# Minibinder variants against a Paenibacillus GCN5 family acetyltransferase

The binder covers a mostly helical surface of a GCN5 family acetyltransferase from Paenibacillus, where nonpolar side chains lie among charged ones. All structures and binding outcomes here are computed predictions, not measurements.

Target sequence: MDLSIVPVHTEEQLRDCFAVRIRVFVEEQGVSPEEEMDDYDASPSAAKHFLIMNGNEPAAAARWIMYDGKTAKLQRIAVMKPYRGYGLGRQIIQAMEEDIRTQDVPVIILDAQTQAEPFYEKLGYKTVSTEPFLDAGIWHVRMRKEL

Starting minibinder, 94 residues: SEFLIIFKKYPNLNGKSKAEIDKIMEELMKIVEKEAGAKAGPLSEEQKAAFKAAKNKAFYMLYFLASAGPTPEQEKRAIDFIKRELQKFLDSLN

Computed backbone of the complex, before any changes:
Amino acid sequence: MDLSIVPVHTEEQLRDCFAVRIRVFVEEQGVSPEEEMDDYDASPSAAKHFLIMNGNEPAAAARWIMYDGKTAKLQRIAVMKPYRGYGLGRQIIQAMEEDIRTQDVPVIILDAQTQAEPFYEKLGYKTVSTEPFLDAGIWHVRMRKEL
Amino acid sequence: SEFLIIFKKYPNLNGKSKAEIDKIMEELMKIVEKEAGAKAGPLSEEQKAAFKAAKNKAFYMLYFLASAGPTPEQEKRAIDFIKRELQKFLDSLN
Repeated sequence: MDLSIVPVHTEEQLRDCFAVRIRVFVEEQGVSPEEEMDDYDASPSAAKHFLIMNGNEPAAAARWIMYDGKTAKLQRIAVMKPYRGYGLGRQIIQAMEEDIRTQDVPVIILDAQTQAEPFYEKLGYKTVSTEPFLDAGIWHVRMRKEL
Repeated sequence: SEFLIIFKKYPNLNGKSKAEIDKIMEELMKIVEKEAGAKAGPLSEEQKAAFKAAKNKAFYMLYFLASAGPTPEQEKRAIDFIKRELQKFLDSLN
């Protein structure tokens, strides 16, 4: 594998993020495309989009947004099925965390699908929601990490 | 609007490759750019940004149509979404 982590700056790179998210969230998980896509997809700069490439093949995508003045929110974290088990989820999250840290943002949150909670716990995130909640037909918990 | 002809030219998007979709989108965007220029002349930076936003939302739905095996109802909604976003952009130029 020839993996590279790419902060997204171009329209072409953003389209690669769409392809990953469609495969993972829409095809595999059944999320409707109308719910999956939103205004943060309007341009490469509408959110902080990140991509992992294996050569010319998109392998993972994620993004972060400013949730409030002191909190970043990680969203749309997806790894293509052939690339799971190689640490790409950790790598793309750590790249985003480094970017957030350089912005002097002290807190990160995310809404984890409940089956992924142990994965984020290993990365230093702690569950802060009292009960799971439904989002796009899938159960989630809110998790938080201080930088 | 003139751009609607693309959906008559390409009545079946399911199974098209990424390269084919990119070509269809390029053709679609050339028509929309021509309509926009006729309507408003050179676009402001804000209008260029609005065009890019409409284009990216349309790209997402075209990739969905090509690769995700949509039902006929999902296909209609996605095509209607693309038409609305592009028309909304053109209407914003008045």

Binder helix 3 makes most of the starting contacts, running from target E11 and A42 across F18 and I22 to V26 and E27, with helices 2 and 4 at its flanks. Each step is built on and compared with the baseline, the best design so far. All substitutions are in the binder.

Step 1. K52W+R77K changes a helix 3 lysine that grazes target E11 and A42, and a helix 4 arginine salt-bridged to target E34. This binder is predicted to be comparable to the baseline. W52 rests against E11, while K77 only brushes E34. New packing may offset the lost bridge, or neither may matter much. Neither substitution is kept.

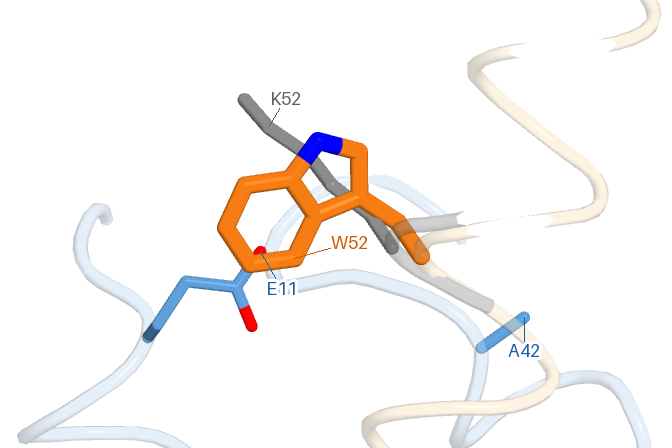
K52W beside target E11 and A42, with the old side chain gray, the new one orange and target residues blue. Only one of the repeated predictions is pictured each time, with dashes for its possible hydrogen bonds; the text follows the consensus of the predictions, so the two can differ.

Step 2. S67F replaces a helix 3 serine that scarcely reaches target I22 and E27. In the model, it helps binding. F67 lies against target A19 and R23, and the ring probably covers surface that serine is too small to reach. Elsewhere, binder K18 gains a salt bridge to target D16, while binder K57 loses its bridge to target D39. S67F joins the baseline.

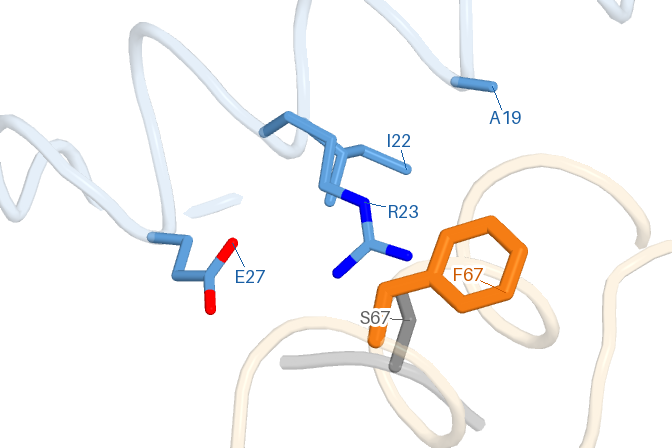
S67F with target A19, I22, R23 and E27.

Step 3. D22Y replaces a helix 2 aspartate in marginal contact with target R15. The prediction classes it as strongly affinity-reducing. Y22 only skims target E12 and R15, and binder Y63 loses its packing against target F18. A negative charge near R15 may be useful even without close contact, and the ring offers little in exchange. The baseline keeps D22.

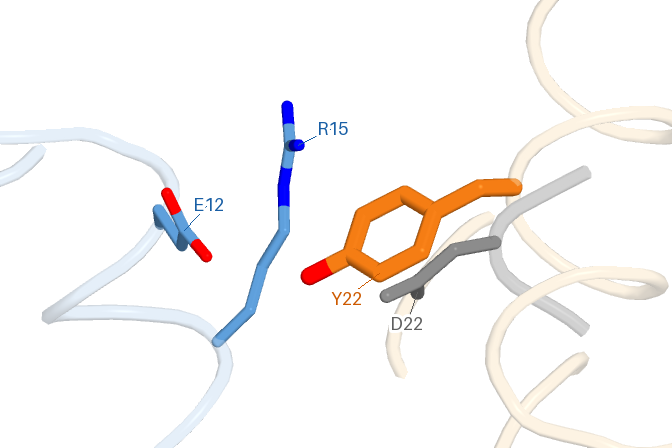
D22Y with target E12 and R15.

Step 4. K18I+D22N removes two helix 2 charges, the lysine paired with target D16 and the aspartate near target R15. Swap these in and the binder is expected to end up far weaker. I18 makes only glancing contact with target D16, A19 and P58, and N22 remains at the fringe of R15. Lost electrostatic attraction is a plausible cause, though the cost cannot be assigned to either position. Both are dropped.

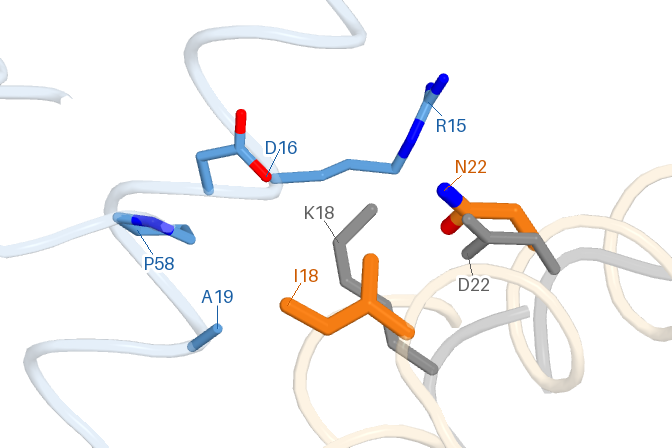
K18I+D22N with target R15, D16, A19 and P58.

Step 5. N56M+F64Y alters helix 3, where N56 touches target F18 and hydrogen-bonds to target E11 and the A42 backbone, and F64 covers target V26 and P33. Introduced into this binder, the pair improves predicted binding. M56 nestles among target E11, L14, F18 and A42, while Y64 keeps the old ring's partners. Salt bridges also appear from binder D22 to target R15 and from binder K55 to target E11. Nonpolar packing at 56 may outweigh the lost hydrogen bonds, but this step alone cannot separate the substitutions. Both are carried forward.

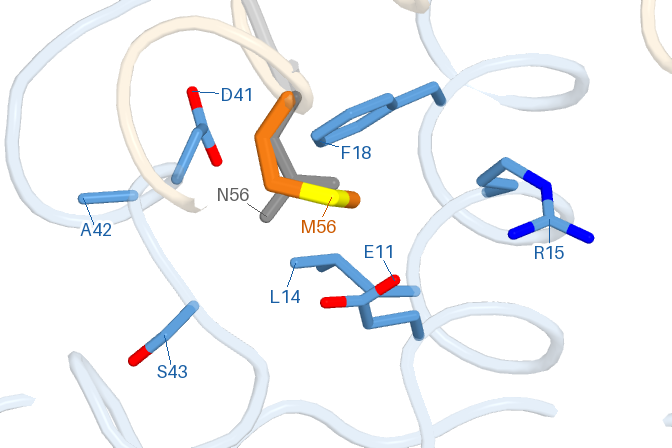
N56M with target E11, L14, F18 and A42.

Step 6. D22K+M56Q reverses the charge paired with target R15 and puts an amide in place of the methionine touching target E11, L14, F18 and A42. The resulting binder is modelled as much weaker than the baseline. K22 has no stable partner, and Q56 hydrogen-bonds to E11 and retains F18 and A42 but loses L14. The broken salt bridge and reduced nonpolar packing could both contribute. The baseline stands.

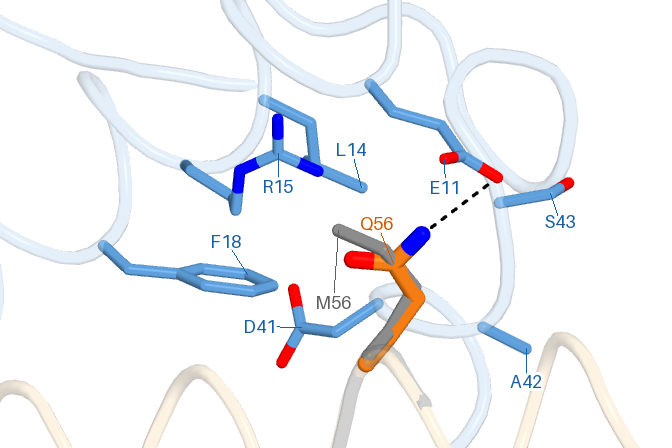
M56Q with target E11, L14, F18 and A42.

Step 7. K57M+M61L changes two helix 3 residues that lean on target M37, with M61 also reaching target P33 and E34. The pair hurts computed binding. Both new side chains still meet M37, but L61 loses P33 and E34, and binder F81 comes away from M37. The shorter, branched leucine may cover this patch less well, although the lysine's charge is lost at the same time. Neither is kept.

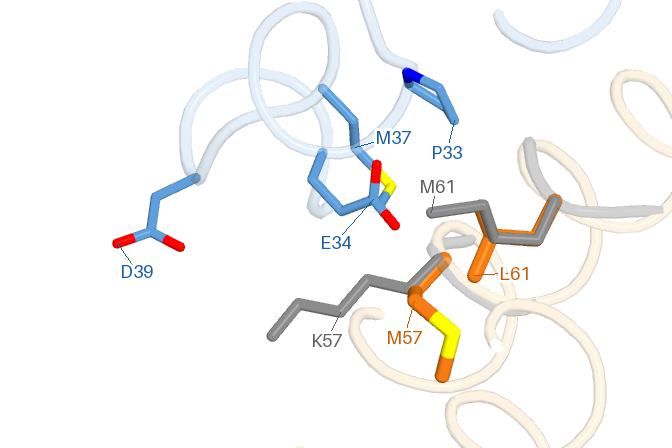
K57M+M61L with target P33, E34, M37 and D39.

Step 8. K55A+Y60N replaces the helix 3 lysine bridged to target E11 and a tyrosine that contacts target F18, I22, P33 and M37 and hydrogen-bonds to target E36. The predicted class is strongly affinity-reducing. The model cannot place this binder reliably, so there are no new contacts to read. A small polar residue at 60 would probably leave nonpolar surface uncovered, and alanine cannot form the salt bridge. The baseline is unchanged.

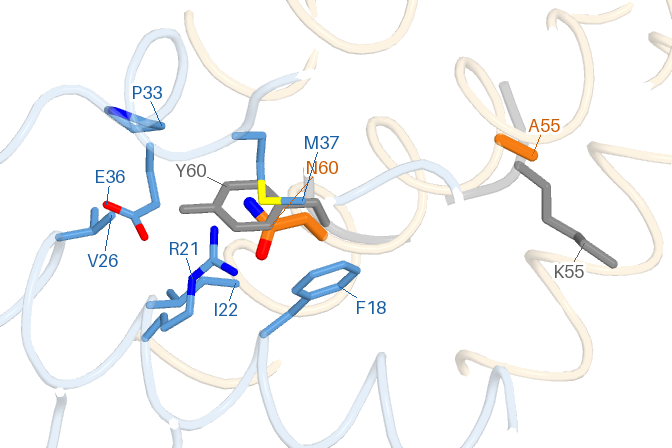
K55A+Y60N with target F18, I22, P33, E36 and M37.

Step 9. K52T+Y60M replaces the lysine grazing target E11 and A42, together with the same tyrosine over target F18, I22 and M37. Swap these in and the binder ends up stronger in the prediction. T52 hydrogen-bonds to E11 and sits against target S43. M60 keeps F18, I22 and M37 while giving up target P33 and E36, which suggests that nonpolar coverage matters more here than the ring or its hydroxyl. Binder K18 also settles against target A19 and P58. Either substitution could supply the gain, and both enter the baseline.

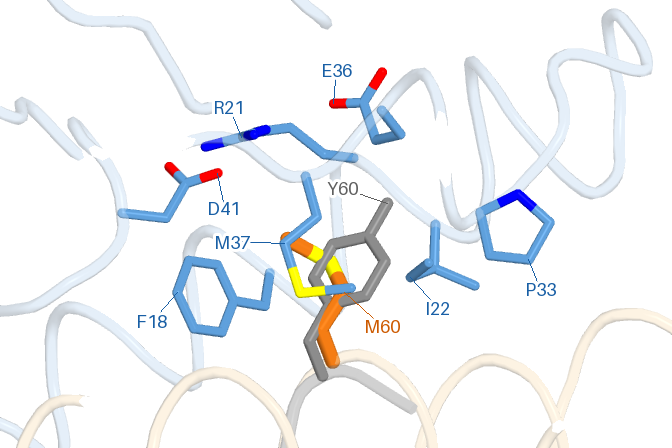
Y60M with target F18, I22, P33, E36 and M37.

Step 10. A53I+M56S enlarges a helix 3 alanine just touching target A42 and shrinks the methionine now lodged among target E11, L14, F18, D41 and A42. Introduced here, the pair is a setback for predicted binding. I53 presses against A42. S56 touches F18 and hydrogen-bonds to the backbone of D41 and A42, but no longer reaches E11 or L14. The new contacts apparently do not make up for methionine's reach, and the pair is dropped.

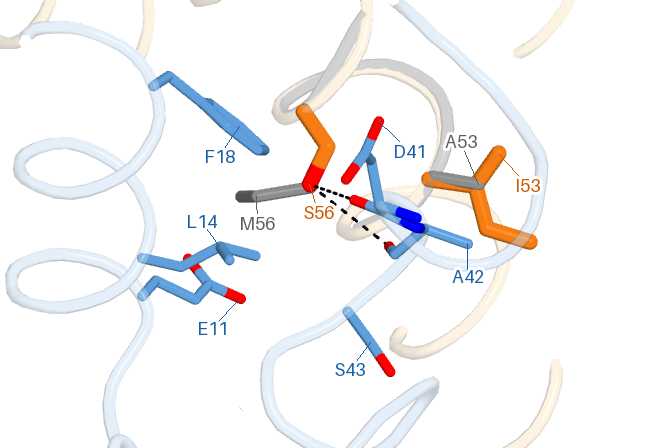
A53I+M56S with target E11, L14, F18, D41 and A42.

Step 11. A38S+L86I changes residues in helices 2 and 4, neither in lasting contact with the target. This binder is expected to perform about as well as the baseline. S38 and I86 also stay off the interface, which probably explains the lack of effect. Neither is carried forward.

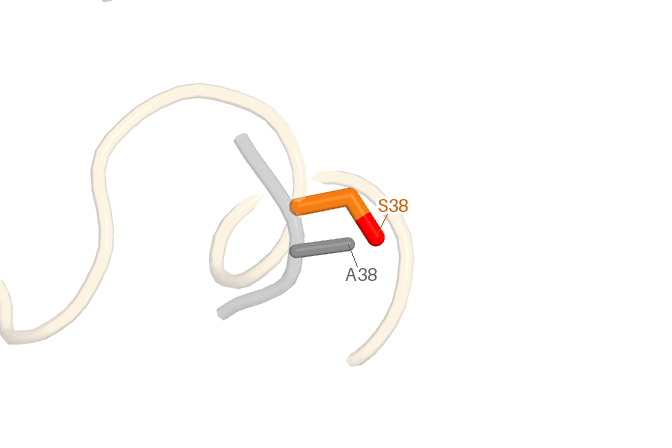
A38S, with no target residue near enough to be drawn.

Step 12. M56H+F67E replaces the methionine beside target L14 and F18 and the phenylalanine now covering target A19, I22 and R23. In the model, this hurts binding severely. No dependable bound arrangement emerges, so contacts cannot explain the result. Making both packing positions more polar plausibly loosens helix 3 at separate points, despite the chance for glutamate to pair with R23. The baseline keeps M56 and F67.

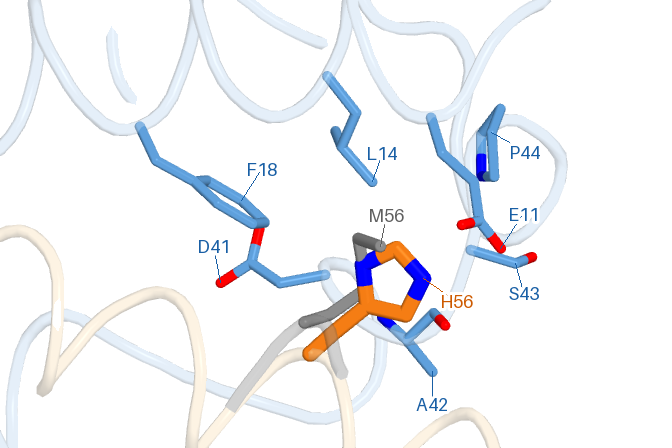
M56H with target E11, L14, F18, D41 and A42.

Step 13. K18E+M25G alters helix 2, where K18 bridges to target D16 and touches target A19 and P58, and M25 lies along target R15. The prediction classes the pair as affinity-neutral. E18 keeps A19 but brings a like charge close to D16, and G25 makes no persistent contact. These changes look unfavorable, so the contacts do not explain the tolerance. The result hints that D22N is the costlier substitution in step 4, though the baselines differ. Neither is adopted.

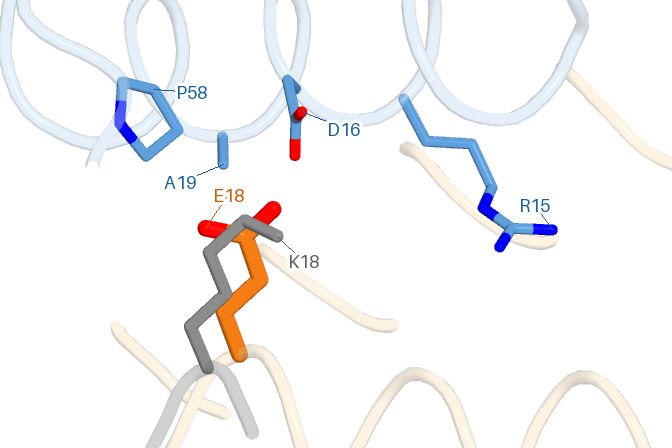
K18E with target R15, D16, A19 and P58.

Step 14. Y64F removes the hydroxyl from the helix 3 ring resting on target V26 and P33. Swap it in and the design is predicted to bind much like the baseline. F64 touches the same residues, so the hydroxyl appears dispensable. This points to N56M as the likely source of the gain in step 5. The baseline retains Y64.

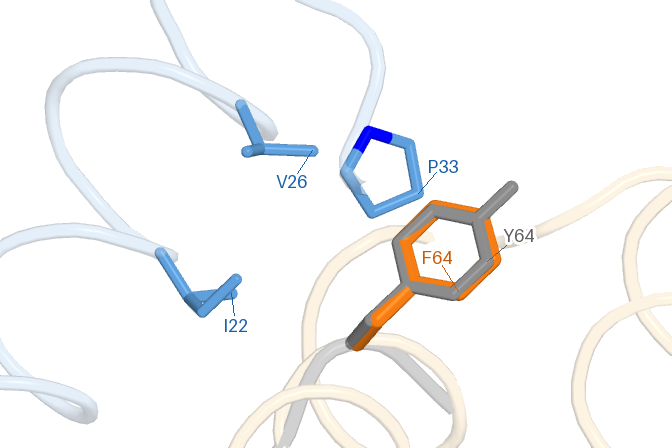
Y64F with target I22, V26 and P33.

Step 15. I31V+T52N changes a helix 2 isoleucine with no regular target partner and the threonine that engages target E11 and S43. Introduced into this binder, the pair sets back computed binding. V31 stays off the interface, while N52 only brushes target E11 and A42, and binder E26 loses a salt bridge to target R15. Loss of the threonine's hydrogen bond and packing is the likelier cause, although V31 could act indirectly through the fold. Both are dropped.

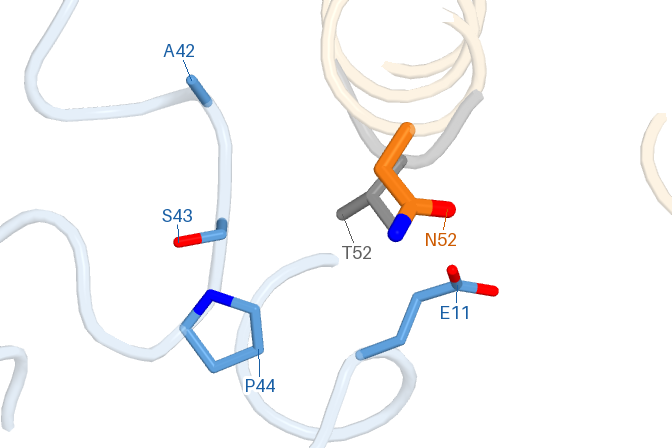
T52N with target E11, A42, S43 and P44.

Step 16. G69N replaces a glycine in the loop after helix 3 that has no sustained target contact. The binder carrying it is modelled as comparable to the baseline. N69 finds no partner either, suggesting that this position contributes little to the interface. It is not kept.

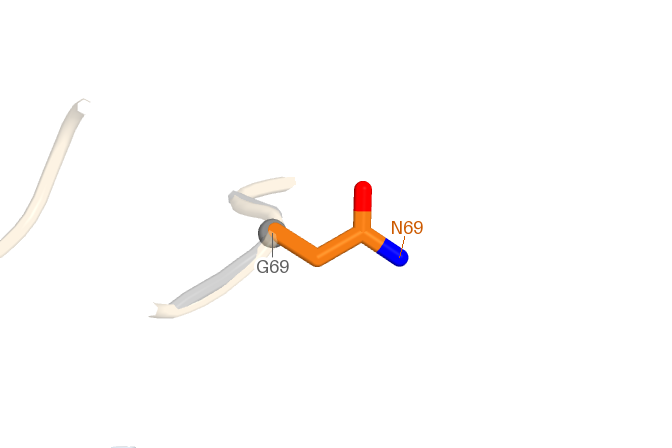
G69N, with no target residue close enough to show.

The best design is the baseline set in step 9, which carries K52T+N56M+Y60M+F64Y+S67F. It is predicted to bind far better than the start, and its interface is modelled with confidence.

Final sequence: SEFLIIFKKYPNLNGKSKAEIDKIMEELMKIVEKEAGAKAGPLSEEQKAAFTAAKMKAFMMLYYLAFAGPTPEQEKRAIDFIKRELQKFLDSLN

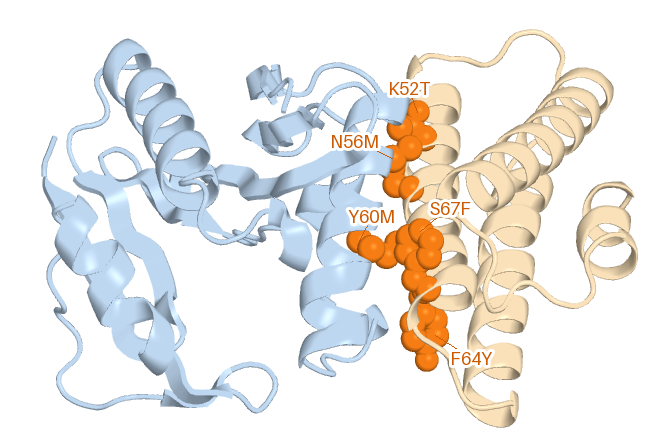
The whole final complex, with the target pale blue, the binder pale orange and side chains that differ from the start as orange spheres.

Against this target, the predictions favor a helix bearing a stripe of large nonpolar side chains. Binder position 56 suits a long, flexible residue such as methionine that reaches target L14 and F18. Position 60 suits nonpolar bulk over target F18, I22 and M37, and position 67 a phenylalanine against target A19, I22 and R23. Binder M61 spans target P33, E34 and M37, and either phenylalanine or tyrosine serves at 64.

Around this stripe, the predictions favor threonine at binder position 52, hydrogen-bonded to target E11, and aspartate at 22. The aspartate's role is uncertain, since in the final model it sits near target D16 and binder E26 supplies the bridge to target R15. Still, every variant replacing it is predicted to be far weaker. The other changes to avoid, on the evidence of paired substitutions, are polar residues at 56, a small polar residue at 60, an acid at 67, asparagine at 52, and K57M+M61L.